Target: Inhibitor I9 domain-containing protein from Aspergillus subgen. Circumdati, possibly one domain of a longer protein: MPVIVYVADREMFRDDDSIFHEILASHGIQKGDYEVELYATFPMLIFDELSDDVISELETIEVVQIERVD
Starting binder, an antibody Fv with heavy-chain (VH) and light-chain (VL) domains, each numbered sequentially as shown: VH: QVQLVQSGAEVKKPGASVKVSCRASGYTYNNGGISWVRQAPGQGLEWMGWILAFNGSTDYSQKLQGRVTMTTDTSTNTVYMELRTLQSDDTAVYYCARYQLMYVKKGTYYRRIVWGQGTTVTVSS VL: DVVMTQSPLSLPVTLGQPASISCRSSQSLLDSDGDTYLNWFQQGPGQSPRRLIYKVSNRDSGVPDRFSGSGSGTDFTLKISRVEAEDVGVYYCMQSTHDPPTFGGGTKVEIK

Computed backbone of the complex, before any changes:
């Protein structure tokens, strides 16, 4: 299921050692496994597929929102 | 499809405030980010800020910091942009915009930016 | 702030002619993630803006293939291979690699 991940903190997105990237890496998700859109200011990561486990972990981050794409 | 419908034109005096609404509608409703951009008469576009509707997180242009507030009302799918202490150089058309992504098939998306129709704000003595 | 400089400011064209619009940034738009967040927008008379191109060369959905973008670093180009009547309007480049996002001053395309 396609999803958009919003990160309302550009510094967290750009810091390769942030909790955001730690969670992705712990599930084997690397740069190139998603598309990044930087229209305006907040990064949007577009995933063709993202497991419910990864979604649940990312949603523990206050500045992260997940939008499911129809 | 997603539509963004903005509130009507406003005429204000210097020192006043304006609050512009932007309501999302359509069968594909999503809680996403709304950007605000303004365009002075005969001028280009200027980014004002962004609000992430689900939690109200905001990021404002430093030029406008202290004068702008963006808020959300999730019950009505509406975001608001308030600009205070208006001056004549705040005369502009104010736009809200959001990203639209629709799945077509694996690896293929329909993508575009959806814009509101614009709200003209005129600040004059 | 990153300054985006467009040329020409005004571009009168004959229908069916190609058109080329230049955009130059005051800083490299290459992000640390390896992408370049340079966008092109079109605004028809009395209309809201419309994005044409994202990340230098990718067309948004529904954008005709007569529009193409190219460039890198600080120098970027939007080309229209054969101008049609519906292409009249103002074209803006916009960068979002650096905070804040900034737009070029615009290039007015009109049919002569």
Every structure and binding effect described here was computed, not measured in a laboratory.

Introducing light-chain Y37->K plus light-chain D99->G into the starting binder was predicted to lower its affinity for the target by a large margin, so the start remained the incumbent. Y37, in CDR-L1, had packed against target V36 and L38; the lysine kept only L38. D99, in CDR-L3, had formed a salt bridge with target R10, and glycine left nothing steady there. Light-chain D31 also lost its salt bridge with R14, and the backbones of S96 and T97 lost hydrogen bonds to R10. A likely reason is that glycine has no charge to pair with R10, though the lysine may have contributed too.

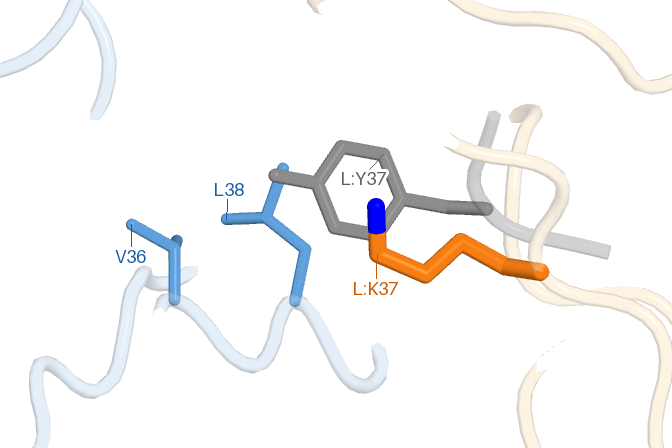
Light-chain Y37->K near target V36 and L38, with the old side chain in gray, the new one in orange and the target's residues in blue. Here and below, any dashes link polar atoms that lie close in one sampled model; the text follows the consensus of the predictions, so the two can differ.

The heavy-chain Y110->P plus light-chain D99->E mutant was predicted to bind the target better than the incumbent, and it became the new one. Heavy-chain position 110, in CDR-H3, had no steady target contact before or after the substitution. At light-chain position 99 the acid was retained on a longer side chain, yet the modelled salt bridge with R10 gave way to a slight touch. The contacts therefore do not explain the gain, and neither substitution can be credited alone.

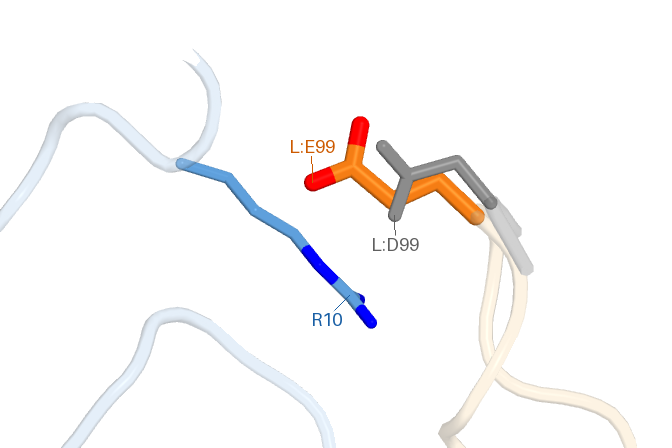
Light-chain D99->E near target R10.

With heavy-chain N31->L plus heavy-chain G32->Y, both in CDR-H1, the interface was plausibly about as stable as before, and the incumbent stayed. N31 had made only a marginal contact with target E67, which leucine lost. G32 had grazed Y6, whereas the tyrosine packed against Y6, Q65 and E67. Elsewhere, heavy-chain L52 reached A8 and light-chain E99 packed against R10. The added aromatic surface may have done little more than offset small losses.

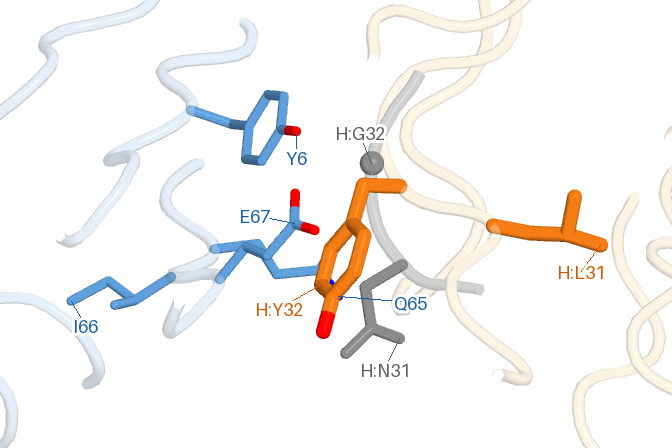
Heavy-chain N31->L and G32->Y near target Y6, Q65, I66 and E67.

Heavy-chain Y99->N plus heavy-chain Y103->F, compared with the incumbent, was predicted to reduce affinity for the target, and it was not carried forward. Both positions lie in CDR-H3. Y99 had hydrogen-bonded to target E37 and packed against E37, Y39 and M44; asparagine kept only faint contact with all three. F103 still packed against P2, as the tyrosine had. The loss probably reflects asparagine's smaller, non-aromatic side chain, although the two substitutions were not separated.

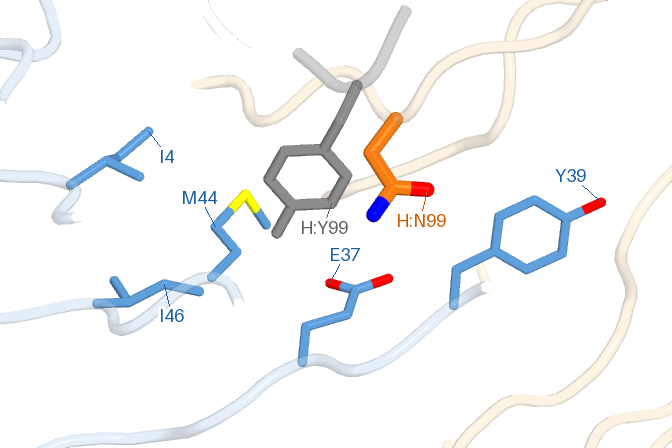
Heavy-chain Y99->N near target I4, E37, Y39, M44 and I46.

Introducing heavy-chain G32->Q plus light-chain S32->E was predicted to leave affinity for the target about the same, so the incumbent stayed. In CDR-H1, Q32 gained a hydrogen bond to target E67. In CDR-L1, S32 had only brushed R14, and glutamate made no steady contact. Around them, light-chain D31 lost salt bridges with R10 and R14 while D33 gained one with K31, and heavy-chain L52 lost its packing on Y6. These gains and losses may roughly have cancelled.

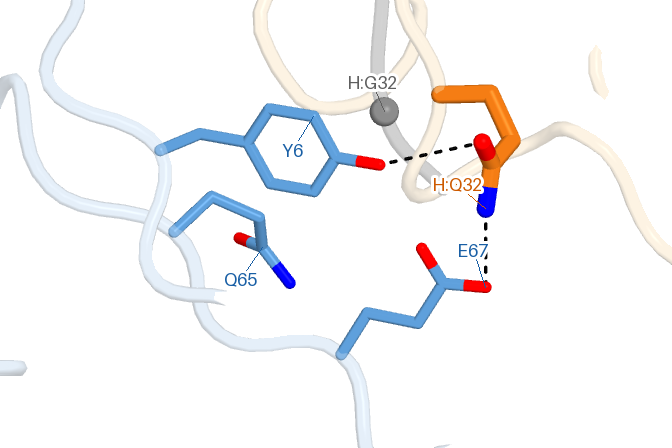
Heavy-chain G32->Q near target Y6, Q65 and E67.

The heavy-chain Y99->Q plus heavy-chain Y103->K mutant was predicted to bind the target less well than the incumbent, which was retained. Q99 preserved the hydrogen bond to target E37 and the packing on Y39 and M44, but no longer packed against E37. K103 lost the contact with P2 that the tyrosine had made. Exchanging an aromatic ring for a charged chain beside a nonpolar proline is a plausible cost, but the share owed to each substitution is unknown.

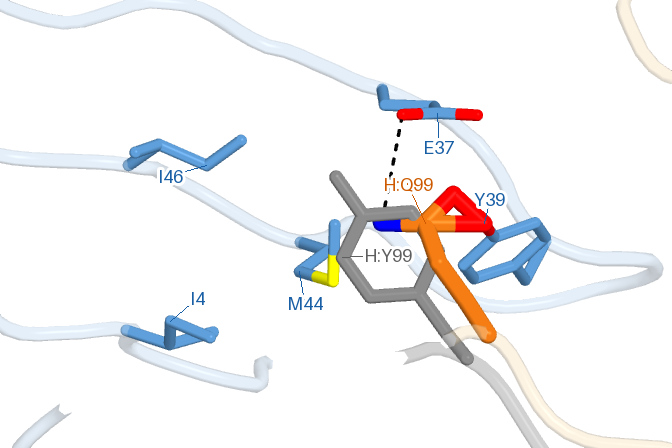
Heavy-chain Y99->Q near target I4, E37, Y39, M44 and I46.

With light-chain K55->I plus light-chain S96->R, the interface was plausibly far less stable, and the incumbent stayed. K55, in CDR-L2, had formed a salt bridge with target E35 and a hydrogen bond to the backbone of V36; isoleucine packed against Y39 instead. In CDR-L3, R96 kept a hydrogen bond to the backbone of L38, gained one to that of Y39, and packed on Y39, but its positive charge came close to R10. The modelled binder also shifted on the target, and heavy-chain Y109 lost its packing on P2 and D48. Losing a charge pair at one position while adding like charges at the other probably hurt, in proportions that cannot be told apart.

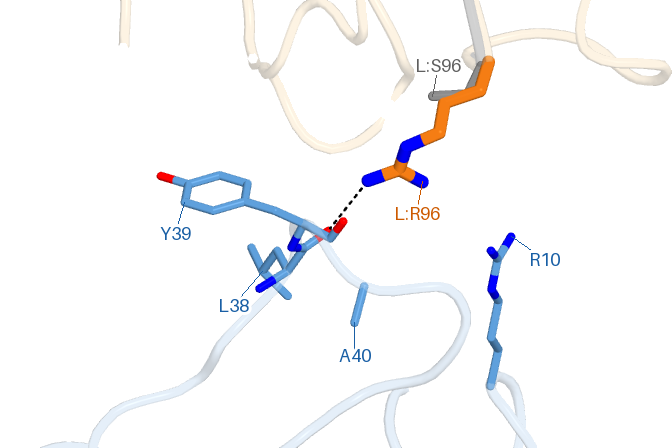
Light-chain S96->R near target R10, L38, Y39 and A40, with the old binder laid onto the shifted pose.

Heavy-chain L52->S plus heavy-chain Y103->F, compared with the incumbent, was predicted to reduce affinity for the target, and it was dropped. L52, in CDR-H2, had packed against target Y6, F42 and Q65; serine made no steady contact. F103 kept its packing on P2 and added D70. Light-chain E99 packed on R10, while D31 lost its salt bridge there. Serine is probably too small and polar to replace leucine beside those aromatic residues, though Y103->F was present as well.

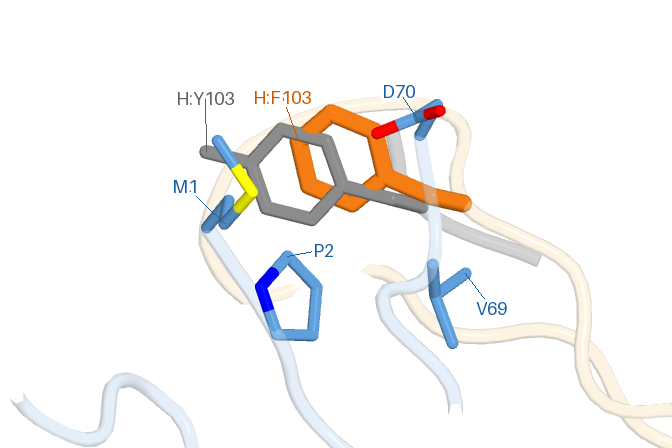
Heavy-chain Y103->F near target M1, P2, V69 and D70.

Introducing heavy-chain S57->T plus light-chain H98->Y was predicted to keep affinity for the target about level, and the incumbent stayed. T57, in CDR-H2, made the same slight contact with target A8 as the serine, and Y98, in CDR-L3, touched R10 as lightly as the histidine had. Heavy-chain N30 gained packing on E67, and light-chain E99 packed on R10 as D31 lost its salt bridge there. Both substitutions sat where contact was already marginal, which fits the small effect.

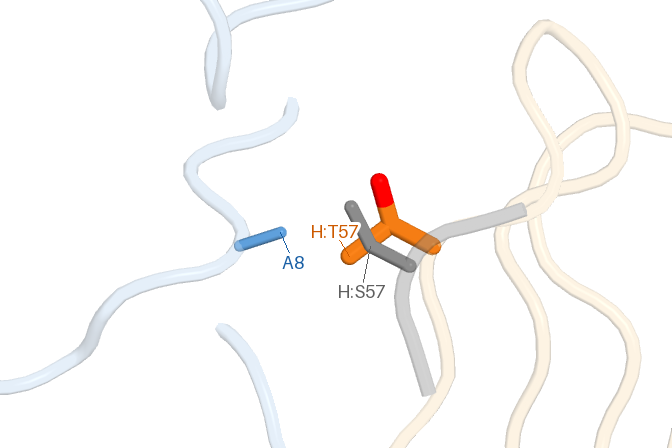
Heavy-chain S57->T near target A8.

The heavy-chain Y29->F plus heavy-chain N31->D mutant was predicted to bind the target about as well as the incumbent, which was kept. In CDR-H1, Y29 had lightly touched target E67 and R68, and phenylalanine made no steady contact. D31 packed against E67 but brought a like charge close to it. The backbone of heavy-chain N30 gained a hydrogen bond to Q65. That gain may have balanced the unfavorable charge.

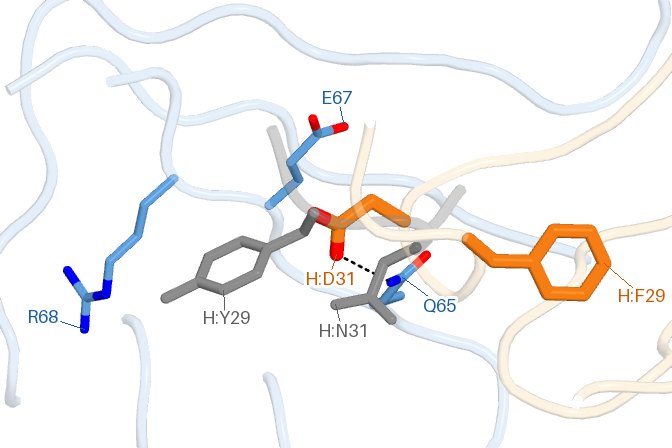
Heavy-chain Y29->F and N31->D near target Q65, E67 and R68.

With heavy-chain N31->S plus heavy-chain R111->Y, the interface was plausibly far less stable, and the incumbent stayed. S31 improved on the asparagine's slight touch, hydrogen-bonding to target E67 and packing against it. In CDR-H3, R111 had formed salt bridges with E35 and E37; tyrosine packed on I46 instead. Light-chain E99 packed on R10 and T41, while D31 lost its salt bridge with R10. The likeliest cause is the missing positive charge opposite two acids, since contacts at position 31 increased.

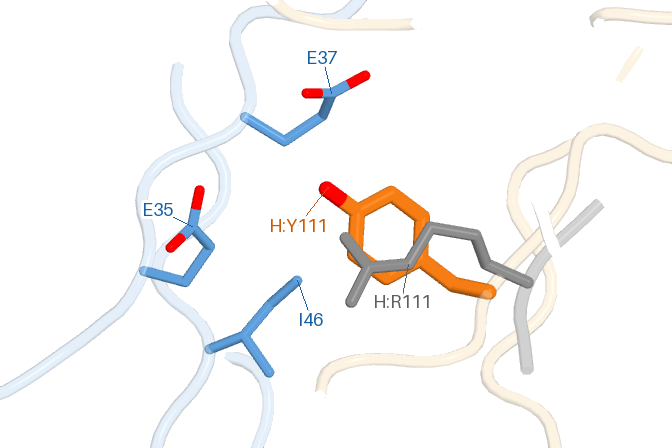
Heavy-chain R111->Y near target E35, E37 and I46.

Heavy-chain G33->P plus light-chain L30->V, compared with the incumbent, was predicted to enhance affinity for the target, and it became the new incumbent. G33, in CDR-H1, had barely met target Y6; proline packed against Y6, Y39 and F42. Light-chain position 30, in CDR-L1, had no steady contact either way. Heavy-chain N31 gained a hydrogen bond to Q65 and packing on E67, and the backbone of A97 gained a hydrogen bond to Y39. In exchange, heavy-chain L52 lost Y6 and light-chain S96 lost its hydrogen bond to the backbone of L38. Proline's added nonpolar surface among three aromatic residues plausibly helped, although the pair was not split.

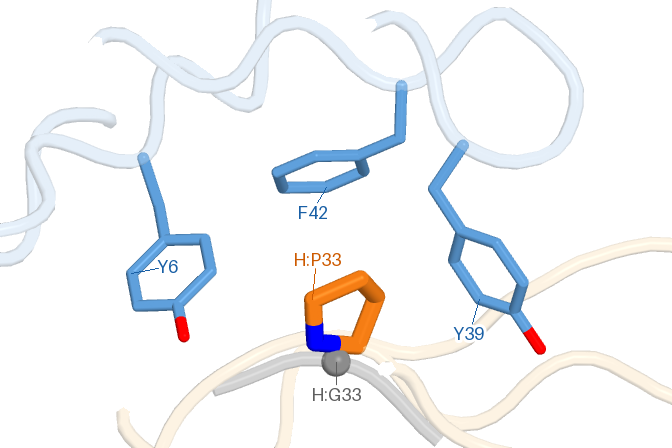
Heavy-chain G33->P near target Y6, Y39 and F42.

Introducing heavy-chain L101->W plus heavy-chain R111->Y was predicted to lower affinity for the target by a large margin, and the incumbent stayed. In CDR-H3, W101 kept the leucine's packing on target I4 and I46, and added M44 and a hydrogen bond to Y6. Y111 hydrogen-bonded to E37 and packed on it, but the salt bridges with E35 and E37 were gone. Heavy-chain N31 and the backbone of G32 also lost hydrogen bonds to Q65. An uncharged tyrosine probably could not replace arginine beside two acids, though the tryptophan's effect remains unresolved.

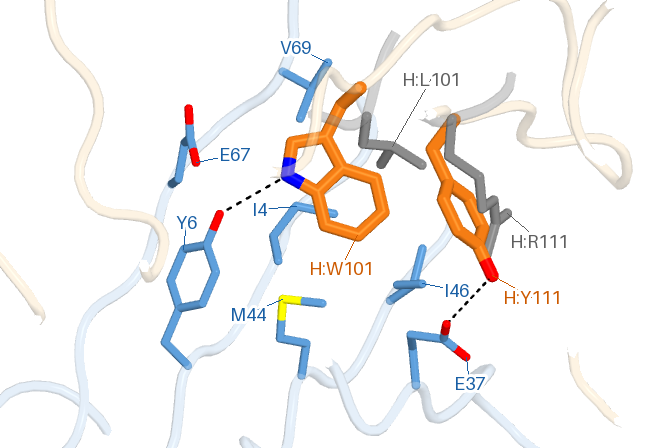
Heavy-chain L101->W and R111->Y near target I4, Y6, E37, M44, I46, E67 and V69.

The heavy-chain T28->N plus light-chain Y37->F mutant was predicted to bind the target better than the incumbent, and it replaced it. N28, in CDR-H1, gained a hydrogen bond to target E67 where threonine had made no steady contact. F37 kept the packing on V36, E37 and L38 but gave up the tyrosine's hydrogen bond to the backbone of V36. Heavy-chain L101 gained V69, and light-chain D33 packed on K31 while D31 lost its salt bridge with R14. The new polar contact at E67 may have helped, but the two substitutions were not tested apart.

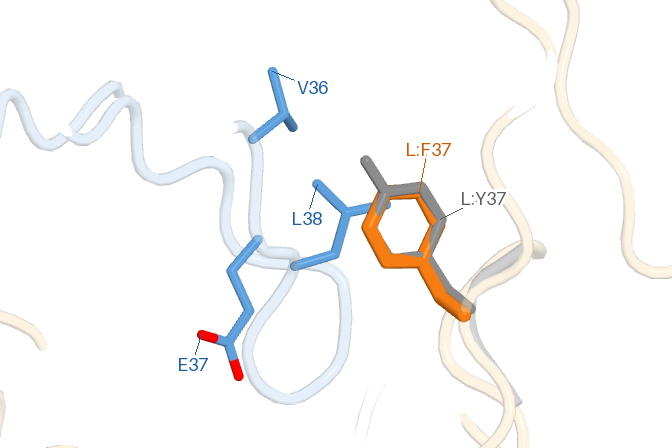
Light-chain Y37->F near target V36, E37 and L38.

With heavy-chain L101->H plus heavy-chain Y109->F, the interface was plausibly less stable, and the incumbent was retained. H101 kept packing on target I4 and V69 but exchanged I46 for E67. F109 held P2 and gained I4, I46 and V69, but lost the hydrogen bond to D48 and the packing on it. Heavy-chain Y99, itself unchanged, lost its hydrogen bond to E37 and its packing there. Histidine's greater polarity may suit this nonpolar patch less well than leucine, and phenylalanine lacks the hydroxyl that tyrosine has; either could have contributed.

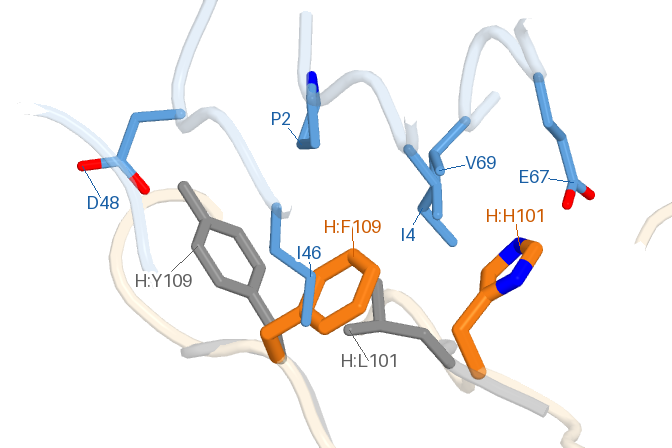
Heavy-chain L101->H and Y109->F near target P2, I4, I46, D48, E67 and V69.

The best design overall was therefore the mutant carrying heavy-chain T28->N, G33->P and Y110->P with light-chain L30->V, Y37->F and D99->E, predicted to bind far better than the start: VH: QVQLVQSGAEVKKPGASVKVSCRASGYNYNNGPISWVRQAPGQGLEWMGWILAFNGSTDYSQKLQGRVTMTTDTSTNTVYMELRTLQSDDTAVYYCARYQLMYVKKGTYPRRIVWGQGTTVTVSS VL: DVVMTQSPLSLPVTLGQPASISCRSSQSLVDSDGDTFLNWFQQGPGQSPRRLIYKVSNRDSGVPDRFSGSGSGTDFTLKISRVEAEDVGVYYCMQSTHEPPTFGGGTKVEIK

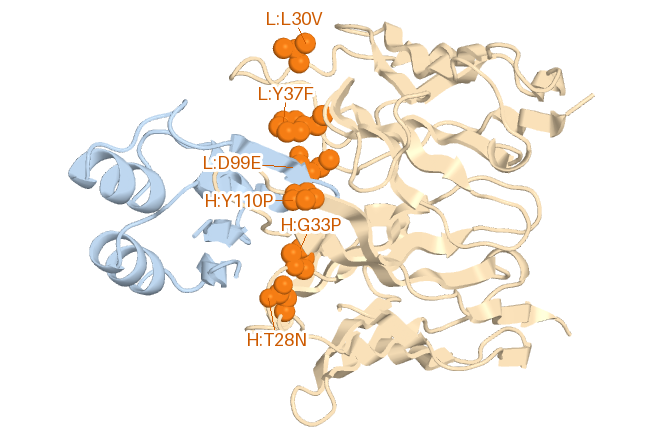
The whole final complex, with the target in pale blue, the binder in pale orange and the side chains that differ from the start as orange spheres.

The predictions favor a binder that matches this target's charges and covers its nonpolar patches. Opposite target E35 and E37, heavy-chain R111 should stay positive: tyrosine there accompanied a large predicted loss with two different partners. Light-chain K55 also pairs with E35, and its one replacement, isoleucine, came with a large loss, though alongside S96->R. Near target R10 and R14, an acid at light-chain 99 is favored and added positive charge is best avoided; glutamate appeared in a better pair and glycine in a far worse one.

For the nonpolar and aromatic surface, the predictions favor leucine at heavy-chain 52 and 101, tyrosine at 99, and proline at 33. At light-chain 37 an aromatic residue is preferred to lysine, and phenylalanine was compatible with a gain. Heavy-chain Y109 combines packing on P2 with a hydrogen bond to D48, so it is safer kept. At heavy-chain 103, phenylalanine preserved the contact with P2 and lysine did not, but every test there came with another substitution, so its own effect is unsettled.

CDR-H1 offers more freedom. Heavy-chain 32 accepted tyrosine or glutamine in pairs with little predicted change, and position 31 accepted leucine or aspartate likewise. Asparagine at 28 is favored for its contact with E67, with the caution that its benefit was never isolated.